A glutamate on one helix of the target, a YlxR domain-containing protein from Microbacteriaceae, stood out in an otherwise largely uncharged stretch of the binding site. The starting binder, a 123-residue nanobody, met it with hydrogen bonds from four consecutive CDR2 backbone positions.

Target sequence: MIHVRTCIGCRIRADSSLLLRVVARDGEVLPDPSATLVGRGAWVHPTIECLESAAKRRAFGRALRVTEALDLHNLTEVVKQKTVGISSEIPQPKG

Starting nanobody: EVQLVESGGGLVQPGGSLRLSCAASGFTFSNSFMSWVRQAPGKGLEWIGVIYLRGSTNYNPSLKSLVTISRDNSKNTLYLQMNSLRAEDTATYYCARVGVDMPGPNWFYIDIWGQGTTVTVSS

Structure prediction before any mutation:
């Protein structure tokens, strides 16, 4: 466990490997699952539950230090697609 | 030591209902995504659904009308409510903890499995 971050949706502290980094670009919030994009980031659980909570509280703008309205459509669709990926592929034990 | 222990399985008549429980220990349950998976005799694993930290869920579409997943974080317990059971719902039901691997092609995988509890739906 190298870094602990706070999810801006549920406000629970978690290992950063469990959280999705996001950045602001051209009025959008973009997913950064490899945590490699340049600029200020924020961290959120990769779930619709936490995305919606963060949006409801306007946490994306606050955490990313932007005052403009931010478009969450792309981020939301990516998270939906990755959640559906679990339902279409049965996970295998790793331990 | 991380453990998941299922209970509540048994014999139930077609059309009946059953609630399974899963007791979790050895990790912070309230910070973990949880899932149920089942395996019918002679068949592969079939994912049932996942429950997130505050109780919202995502279900296998083919099972969505039959099941409800819930959690009680104060008791470290995951639940599966099953209704209108049919013979094809006969299976071993597993409680599972969901891990995250976001750089990978699949962001979610099961990192801890329970022992399983058997549900038999028969007259």
């Amino acid at each position: 466990m190298i870094h602990v971050r706070t999810c801006i949706g549920c406000r629970i502290r978690a290992d950063s490997s469990l959280l999705l980094r996001v950045v602001a670009r051209d009025g959008e919030v973009l997913p950064d699952p490899s945590a490699t994009l340049v600029g200020r980031g924020a961290w959120v659980h990769p779930t619709i539950e936490c995305l919606e909570s963060a949006a409801k509280r306007r946490a994306f703008g606050r955490a990313l230090r932007v005052t403009e309205a931010l478009d969450l459509h792309n981020l939301t669709e990516v998270v939906k697609q990755k959640t559906v990926g679990i339902s279409s592929e049965i996970p295998q034990p790793k331990g | 030591e991380v453990q998941l222990v299922e209970s509540g399985g048994g014999l139930v008549q077609p059309g009946g209902s059953l609630r399974l429980s899963c007791a979790a220990s050895g990790f912070t349950f309230s910070n973990s995504f949880m899932s149920w998976v089942r395996q019918a005799p002679g068949k592969g694993l079939e994912w049932i659904g996942v429950i997130y930290l505050r109780g919202s869920t995502n279900y296998n579409p083919s099972l969505k009308s039959l099941v409800t997943i819930s959690r009680d974080n104060s008791k470290n317990t995951l639940y599966l409510q099953m209704n209108s059971l049919r013979a094809e719902d006969t299976a071993t039901y597993y409680c599972a903890r969901v891990g995250v691997d976001m750089p990978g092609p699949n962001w979610f995988y099961i990192d801890i499995w329970g022992q399983g509890t058997t549900v038999t739906v028969s007259s």

All structures and binding effects described here were computed, not measured. Numbering is sequential along each chain and follows no antibody scheme. Besides CDR2 at that glutamate, Glu49, CDR1 lay against target His45 and Thr47, CDR3 covered a surface including target Leu20, Pro46 and Lys82, and the framework met the target's C-terminal stretch. Each design made one change to the incumbent, the best binder so far.

## Design 1: Val100Leu

Val100Leu, in CDR3, was predicted to be neutral for binding. Valine had rested on target Leu18, whereas leucine met target Pro33 and Val78 in a shifted pose. Framework packing and a CDR2 hydrogen bond were lost, perhaps offsetting the new contacts. The starting nanobody remained the incumbent.

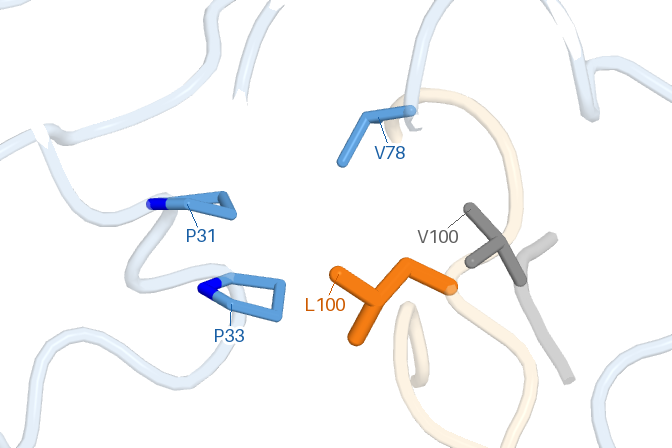
Val100Leu near target Pro31, Pro33 and Val78 (old binder laid onto the new pose), with the old side chain gray, the new orange and target residues blue. These views use one predicted model apiece and draw its polar contacts as dashes; the text counts only contacts that most of the models share.

## Design 2: Leu53Asp

Leu53Asp caused a large loss of predicted affinity. This CDR2 leucine had packed against target His45 while its backbone hydrogen-bonded to Glu49. The variant had no reliable pose, plausibly because aspartate removed hydrophobic packing and put a negative charge beside that glutamate. Leucine was kept.

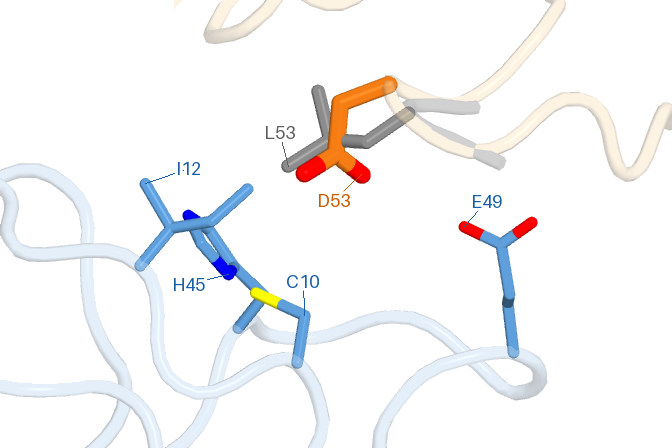
Leu53Asp laid onto the earlier pose, with target Cys10, Ile12, His45 and Glu49.

## Design 3: Arg54Glu

For Arg54Glu, in CDR2, the computed verdict was a gain. Arginine had made packing and backbone contacts with target Glu49; glutamate only grazed target Cys10, and binder Leu53 and Ser56 lost their backbone bonds to Glu49. Elsewhere, binder Trp107 reached target Val79 and binder Ile110 reached target Ile90. These exchanges did not clearly explain the improvement. This design became the incumbent.

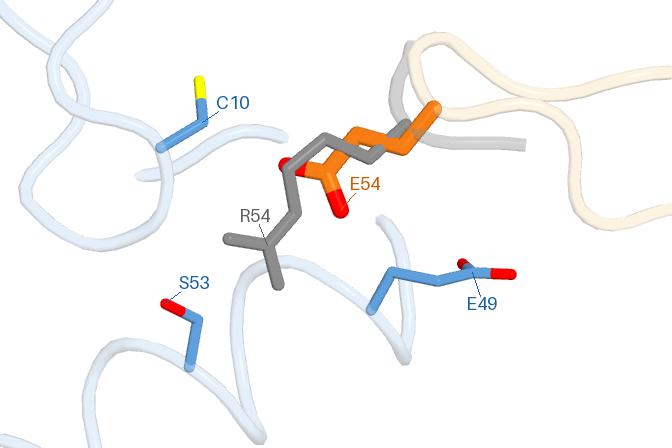
Arg54Glu with target Cys10, Glu49 and Ser53.

## Design 4: Tyr52Gly

With Tyr52Gly, the modelled binder held the target far less firmly. The CDR2 tyrosine had lain against target Thr47 and Glu49, and no dependable pose emerged without it. Glycine removes the ring and frees the backbone, either of which could have unsettled the loop. The change was dropped.

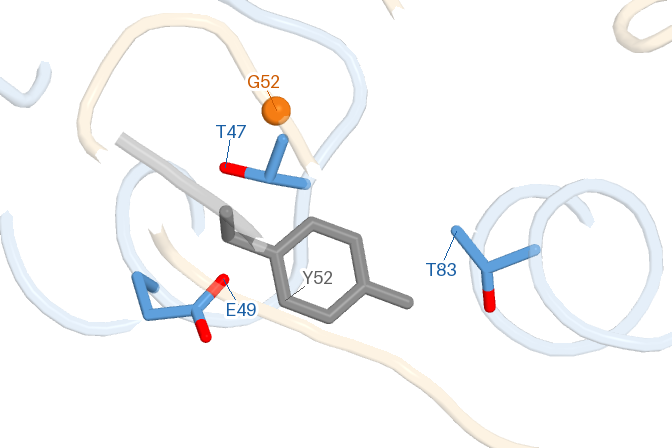
Tyr52Gly with target Thr47, Glu49 and Thr83.

## Design 5: Tyr52Arg

Tyr52Arg was predicted to be strongly detrimental. Although arginine could in principle pair with target Glu49, the binder could not be placed with confidence. A flexible, charged chain was apparently no substitute for a flat ring against target Thr47, and the incumbent stood.

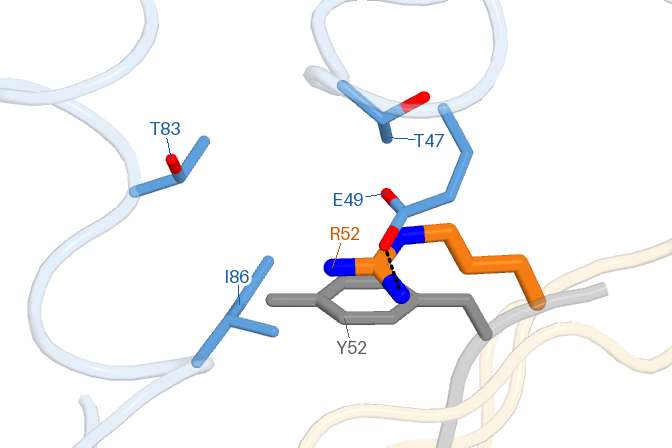
Tyr52Arg with target Thr47, Glu49, Thr83 and Ile86.

## Design 6: Asp101Arg

As a result of Asp101Arg, predicted affinity rose. Neither residue at this CDR3 position touched the target steadily, so the effect was probably indirect, through loop shape or overall charge. A backbone hydrogen bond to target Lys82 passed from binder Pro105 to Gly104, and binder Trp107 gained a main-chain bond with Lys82 and packing on target Thr83. Binder Met102 and Pro103 lost contact with target Pro46 and Ser34, respectively. The change was carried forward alongside Arg54Glu.

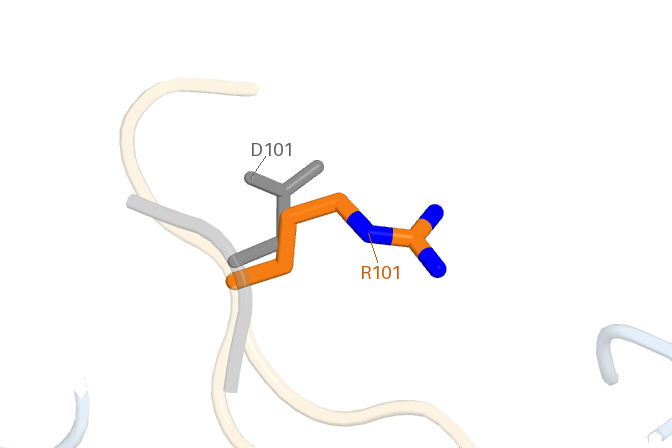
Asp101Arg, with no target residue close enough to be drawn.

## Design 7: Asn58Asp

The computed verdict on Asn58Asp was a large loss. This CDR2 asparagine had only brushed target Thr83 and Val84, yet the similarly shaped aspartate left no credible pose. Such light contacts did not explain the result, though the added charge may have been responsible. Asparagine stayed.

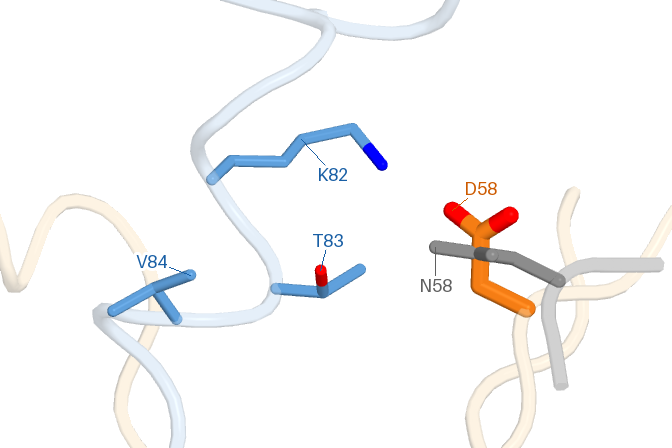
Asn58Asp with target Lys82, Thr83 and Val84.

## Design 8: Ser56Asn

With Ser56Asn, the binder was expected to hold the target about as firmly. The CDR2 serine had hydrogen-bonded to target Glu49 and packed against it. Asparagine kept only the packing, suggesting that this side-chain bond contributed little. The incumbent was unchanged.

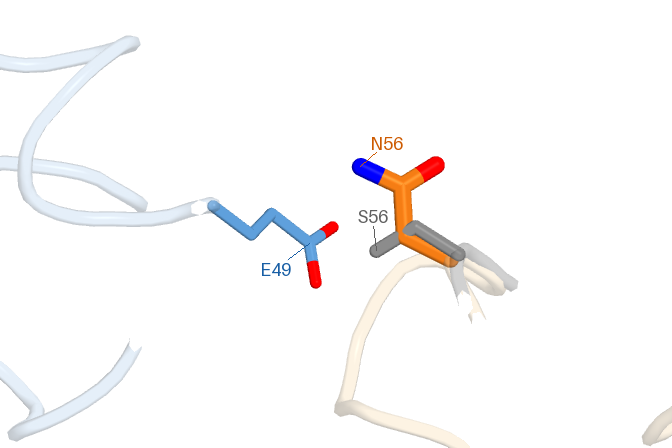
Ser56Asn with target Glu49.

## Design 9: Phe108Leu

Applied to this incumbent, Phe108Leu was predicted to be neutral. The CDR3 phenylalanine had contacted target Thr83 and Ile86. Leucine retained only Thr83, which binder Trp107 no longer reached. A smaller hydrophobic side chain seemed adequate in this setting, but phenylalanine was retained.

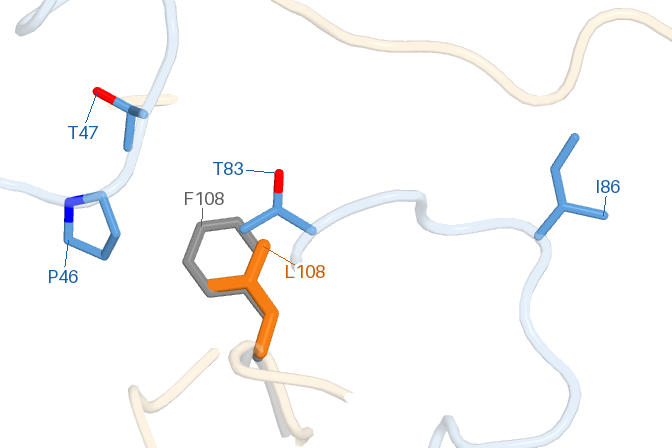
Phe108Leu with target Pro46, Thr47, Thr83 and Ile86.

## Design 10: Pro105Glu

Pro105Glu sharply reduced predicted affinity. Proline had made only glancing contact with target Gln81 and Lys82, but the variant found no convincing pose. The rigid ring may have shaped CDR3 so that its neighbours could bond to Lys82. The change was discarded.

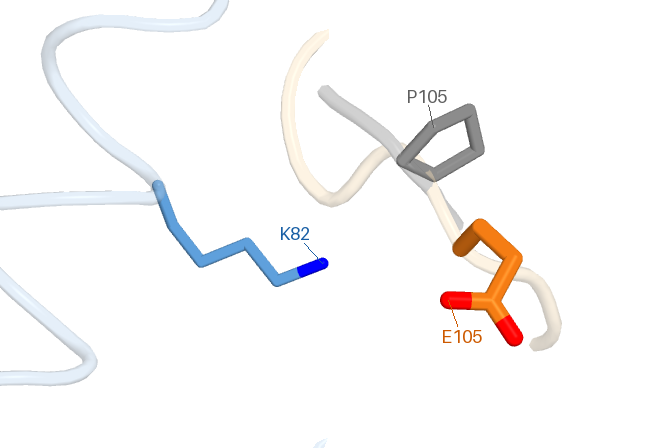
Pro105Glu with target Lys82.

## Design 11: Tyr52Trp

For Tyr52Trp, the computed verdict was a large gain. Tryptophan kept the contact with target Thr47 and exchanged Glu49 for Thr83. Binder Leu53 regained its packing on target His45, and the backbones of binder Leu53 and Gly55 bonded to target Glu49, although binder Trp107 lost its main-chain bond with Lys82 and its contact with Thr83. Taken with the glycine and arginine results, this suggested that a broad aromatic face seats CDR2. The design became the incumbent.

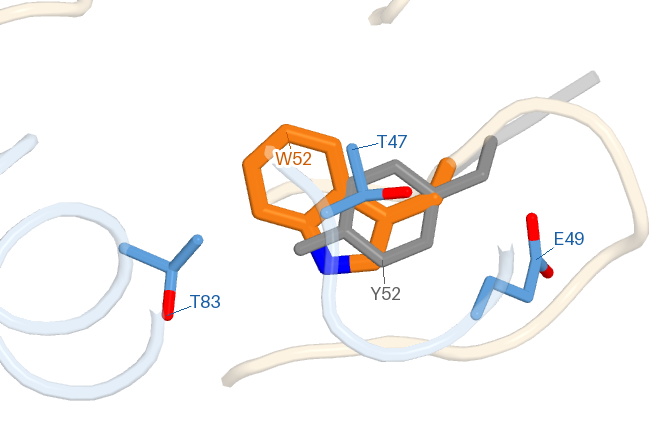
Tyr52Trp with target Thr47, Glu49 and Thr83.

## Design 12: Phe108Asp

With Phe108Asp, the modelled hold on the target was far weaker. The phenylalanine now lay among target Pro46, Lys82, Thr83 and Ile86, and aspartate gave no trustworthy pose. Replacing that ring with a small, strongly hydrated carboxylate probably cost more than any attraction to Lys82 could repay. The incumbent stood.

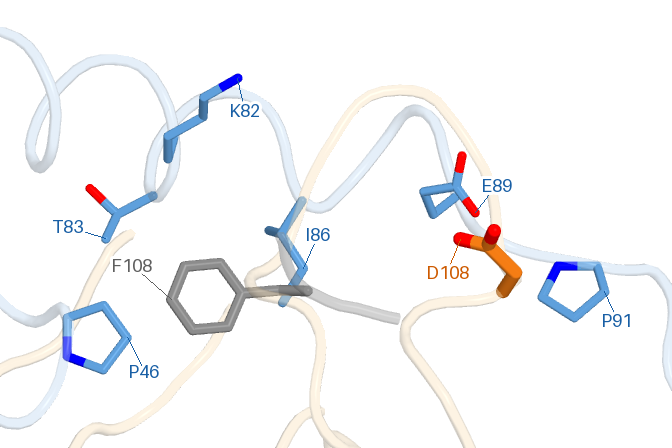
Phe108Asp laid onto the earlier pose, with target Pro46, Lys82, Thr83, Ile86, Glu89 and Pro91.

## Design 13: Met102Tyr

Met102Tyr, in CDR3, was predicted to be detrimental. Tyrosine touched target Leu19, Leu20 and Pro33, as methionine had, but neighbouring binder Pro103 came away from target Pro33 and Ser34. The stiff ring may have displaced the loop where flexible methionine could conform. Methionine was kept.

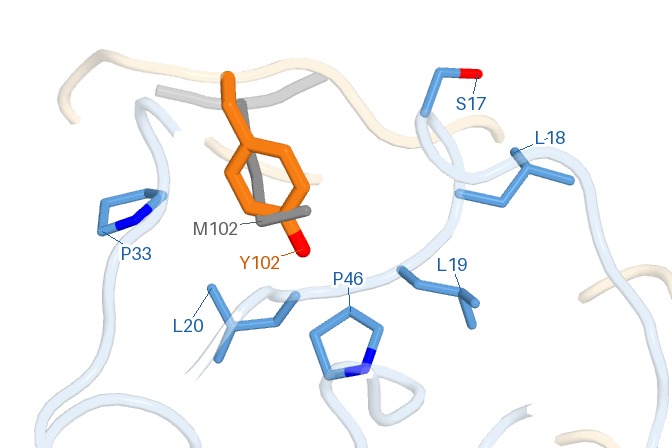
Met102Tyr with target Ser17, Leu18, Leu19, Leu20, Pro33 and Pro46.

## Design 14: Phe33Met

As a result of Phe33Met, much predicted affinity was lost. The CDR1 phenylalanine had rested on target His45 and Thr47, whereas methionine made no lasting contact. The backbone bonds from binder Leu53, Glu54 and Gly55 to target Glu49 also disappeared, suggesting that the ring helped to position CDR2. The change was dropped.

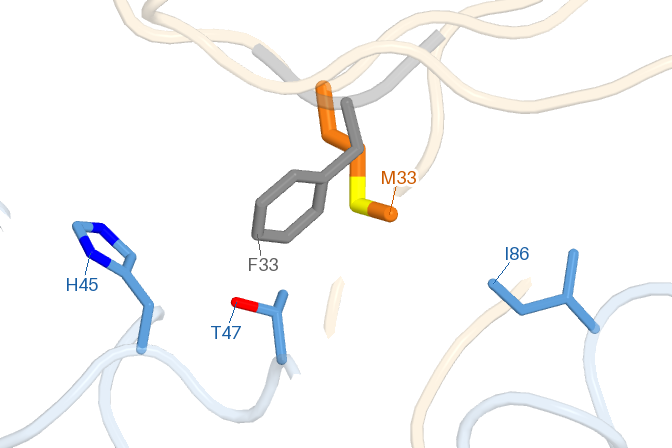
Phe33Met with target His45, Thr47 and Ile86.

## Design 15: Asn106Trp

The computed verdict on Asn106Trp was neutral. The CDR3 asparagine had hydrogen-bonded to target Glu89 and lain against it; tryptophan instead covered target Ile86, Ser87 and Ser88. The added surface appeared to balance the lost polar contact, and asparagine stayed.

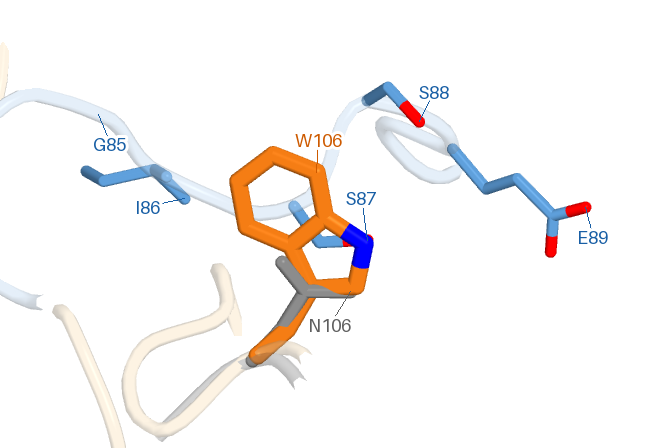
Asn106Trp with target Gly85, Ile86, Ser87, Ser88 and Glu89.

## Design 16: Phe108Leu

With Phe108Leu, now made in the Trp52 incumbent, the binder was expected to hold the target far less firmly. No reliable pose remained. When this change had been neutral, the ring contacted only target Thr83 and Ile86; here it also reached Pro46 and Lys82. Tyr52Trp, the only difference between those incumbents, had apparently created a fit that leucine could not fill. Phenylalanine was retained.

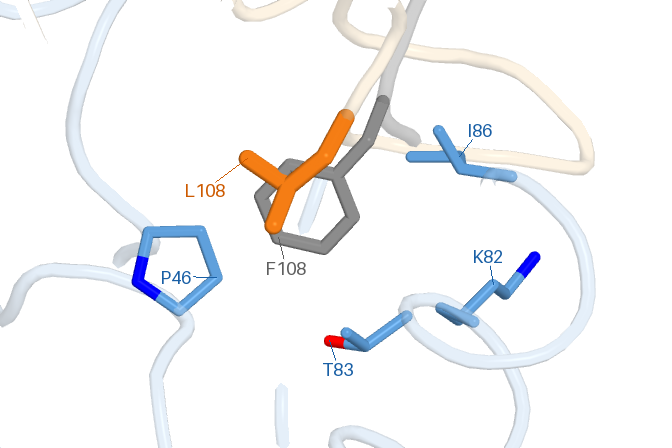
Phe108Leu with target Pro46, Lys82, Thr83 and Ile86.

## Final design and target preferences

The best design carried Tyr52Trp + Arg54Glu + Asp101Arg. It had a confidently modelled interface and was predicted to bind far better than the starting nanobody.

Final sequence: EVQLVESGGGLVQPGGSLRLSCAASGFTFSNSFMSWVRQAPGKGLEWIGVIWLEGSTNYNPSLKSLVTISRDNSKNTLYLQMNSLRAEDTATYYCARVGVRMPGPNWFYIDIWGQGTTVTVSS

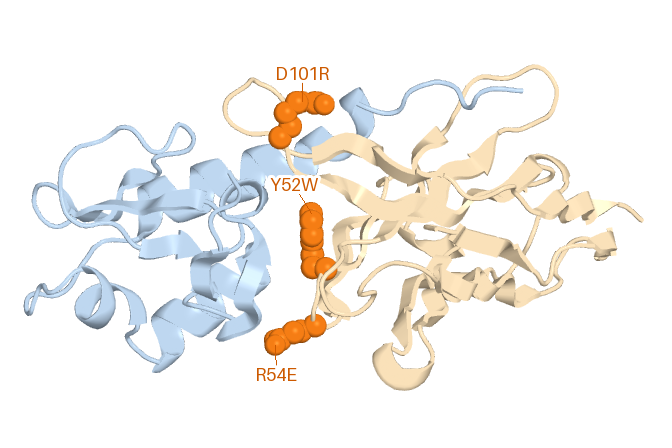
The final complex, with the target pale blue, the binder pale orange and the side chains that differ from the start as orange spheres.

The predictions favored aromatic rings at three binder positions: Phe33 against target His45 and Thr47, Trp52 against Thr47 and Thr83, and Phe108 among Pro46, Lys82, Thr83 and Ile86. They also favored hydrophobic Leu53 in a CDR2 loop that offered its backbone to target Glu49. In CDR3, flexible Met102 suited target Leu19, Leu20 and Pro33, and Pro105 was preferred over glutamate. Binder Trp107 and the framework supplied further packing but were never varied. Glu54 and Arg101 were favored for reasons the contacts left unclear.

The predictions argued against acidic side chains at binder positions 53, 58, 105 and 108, tyrosine at 102, and removal of the rings at 33 and 52. Once Trp52 was present, they disfavored even leucine at 108.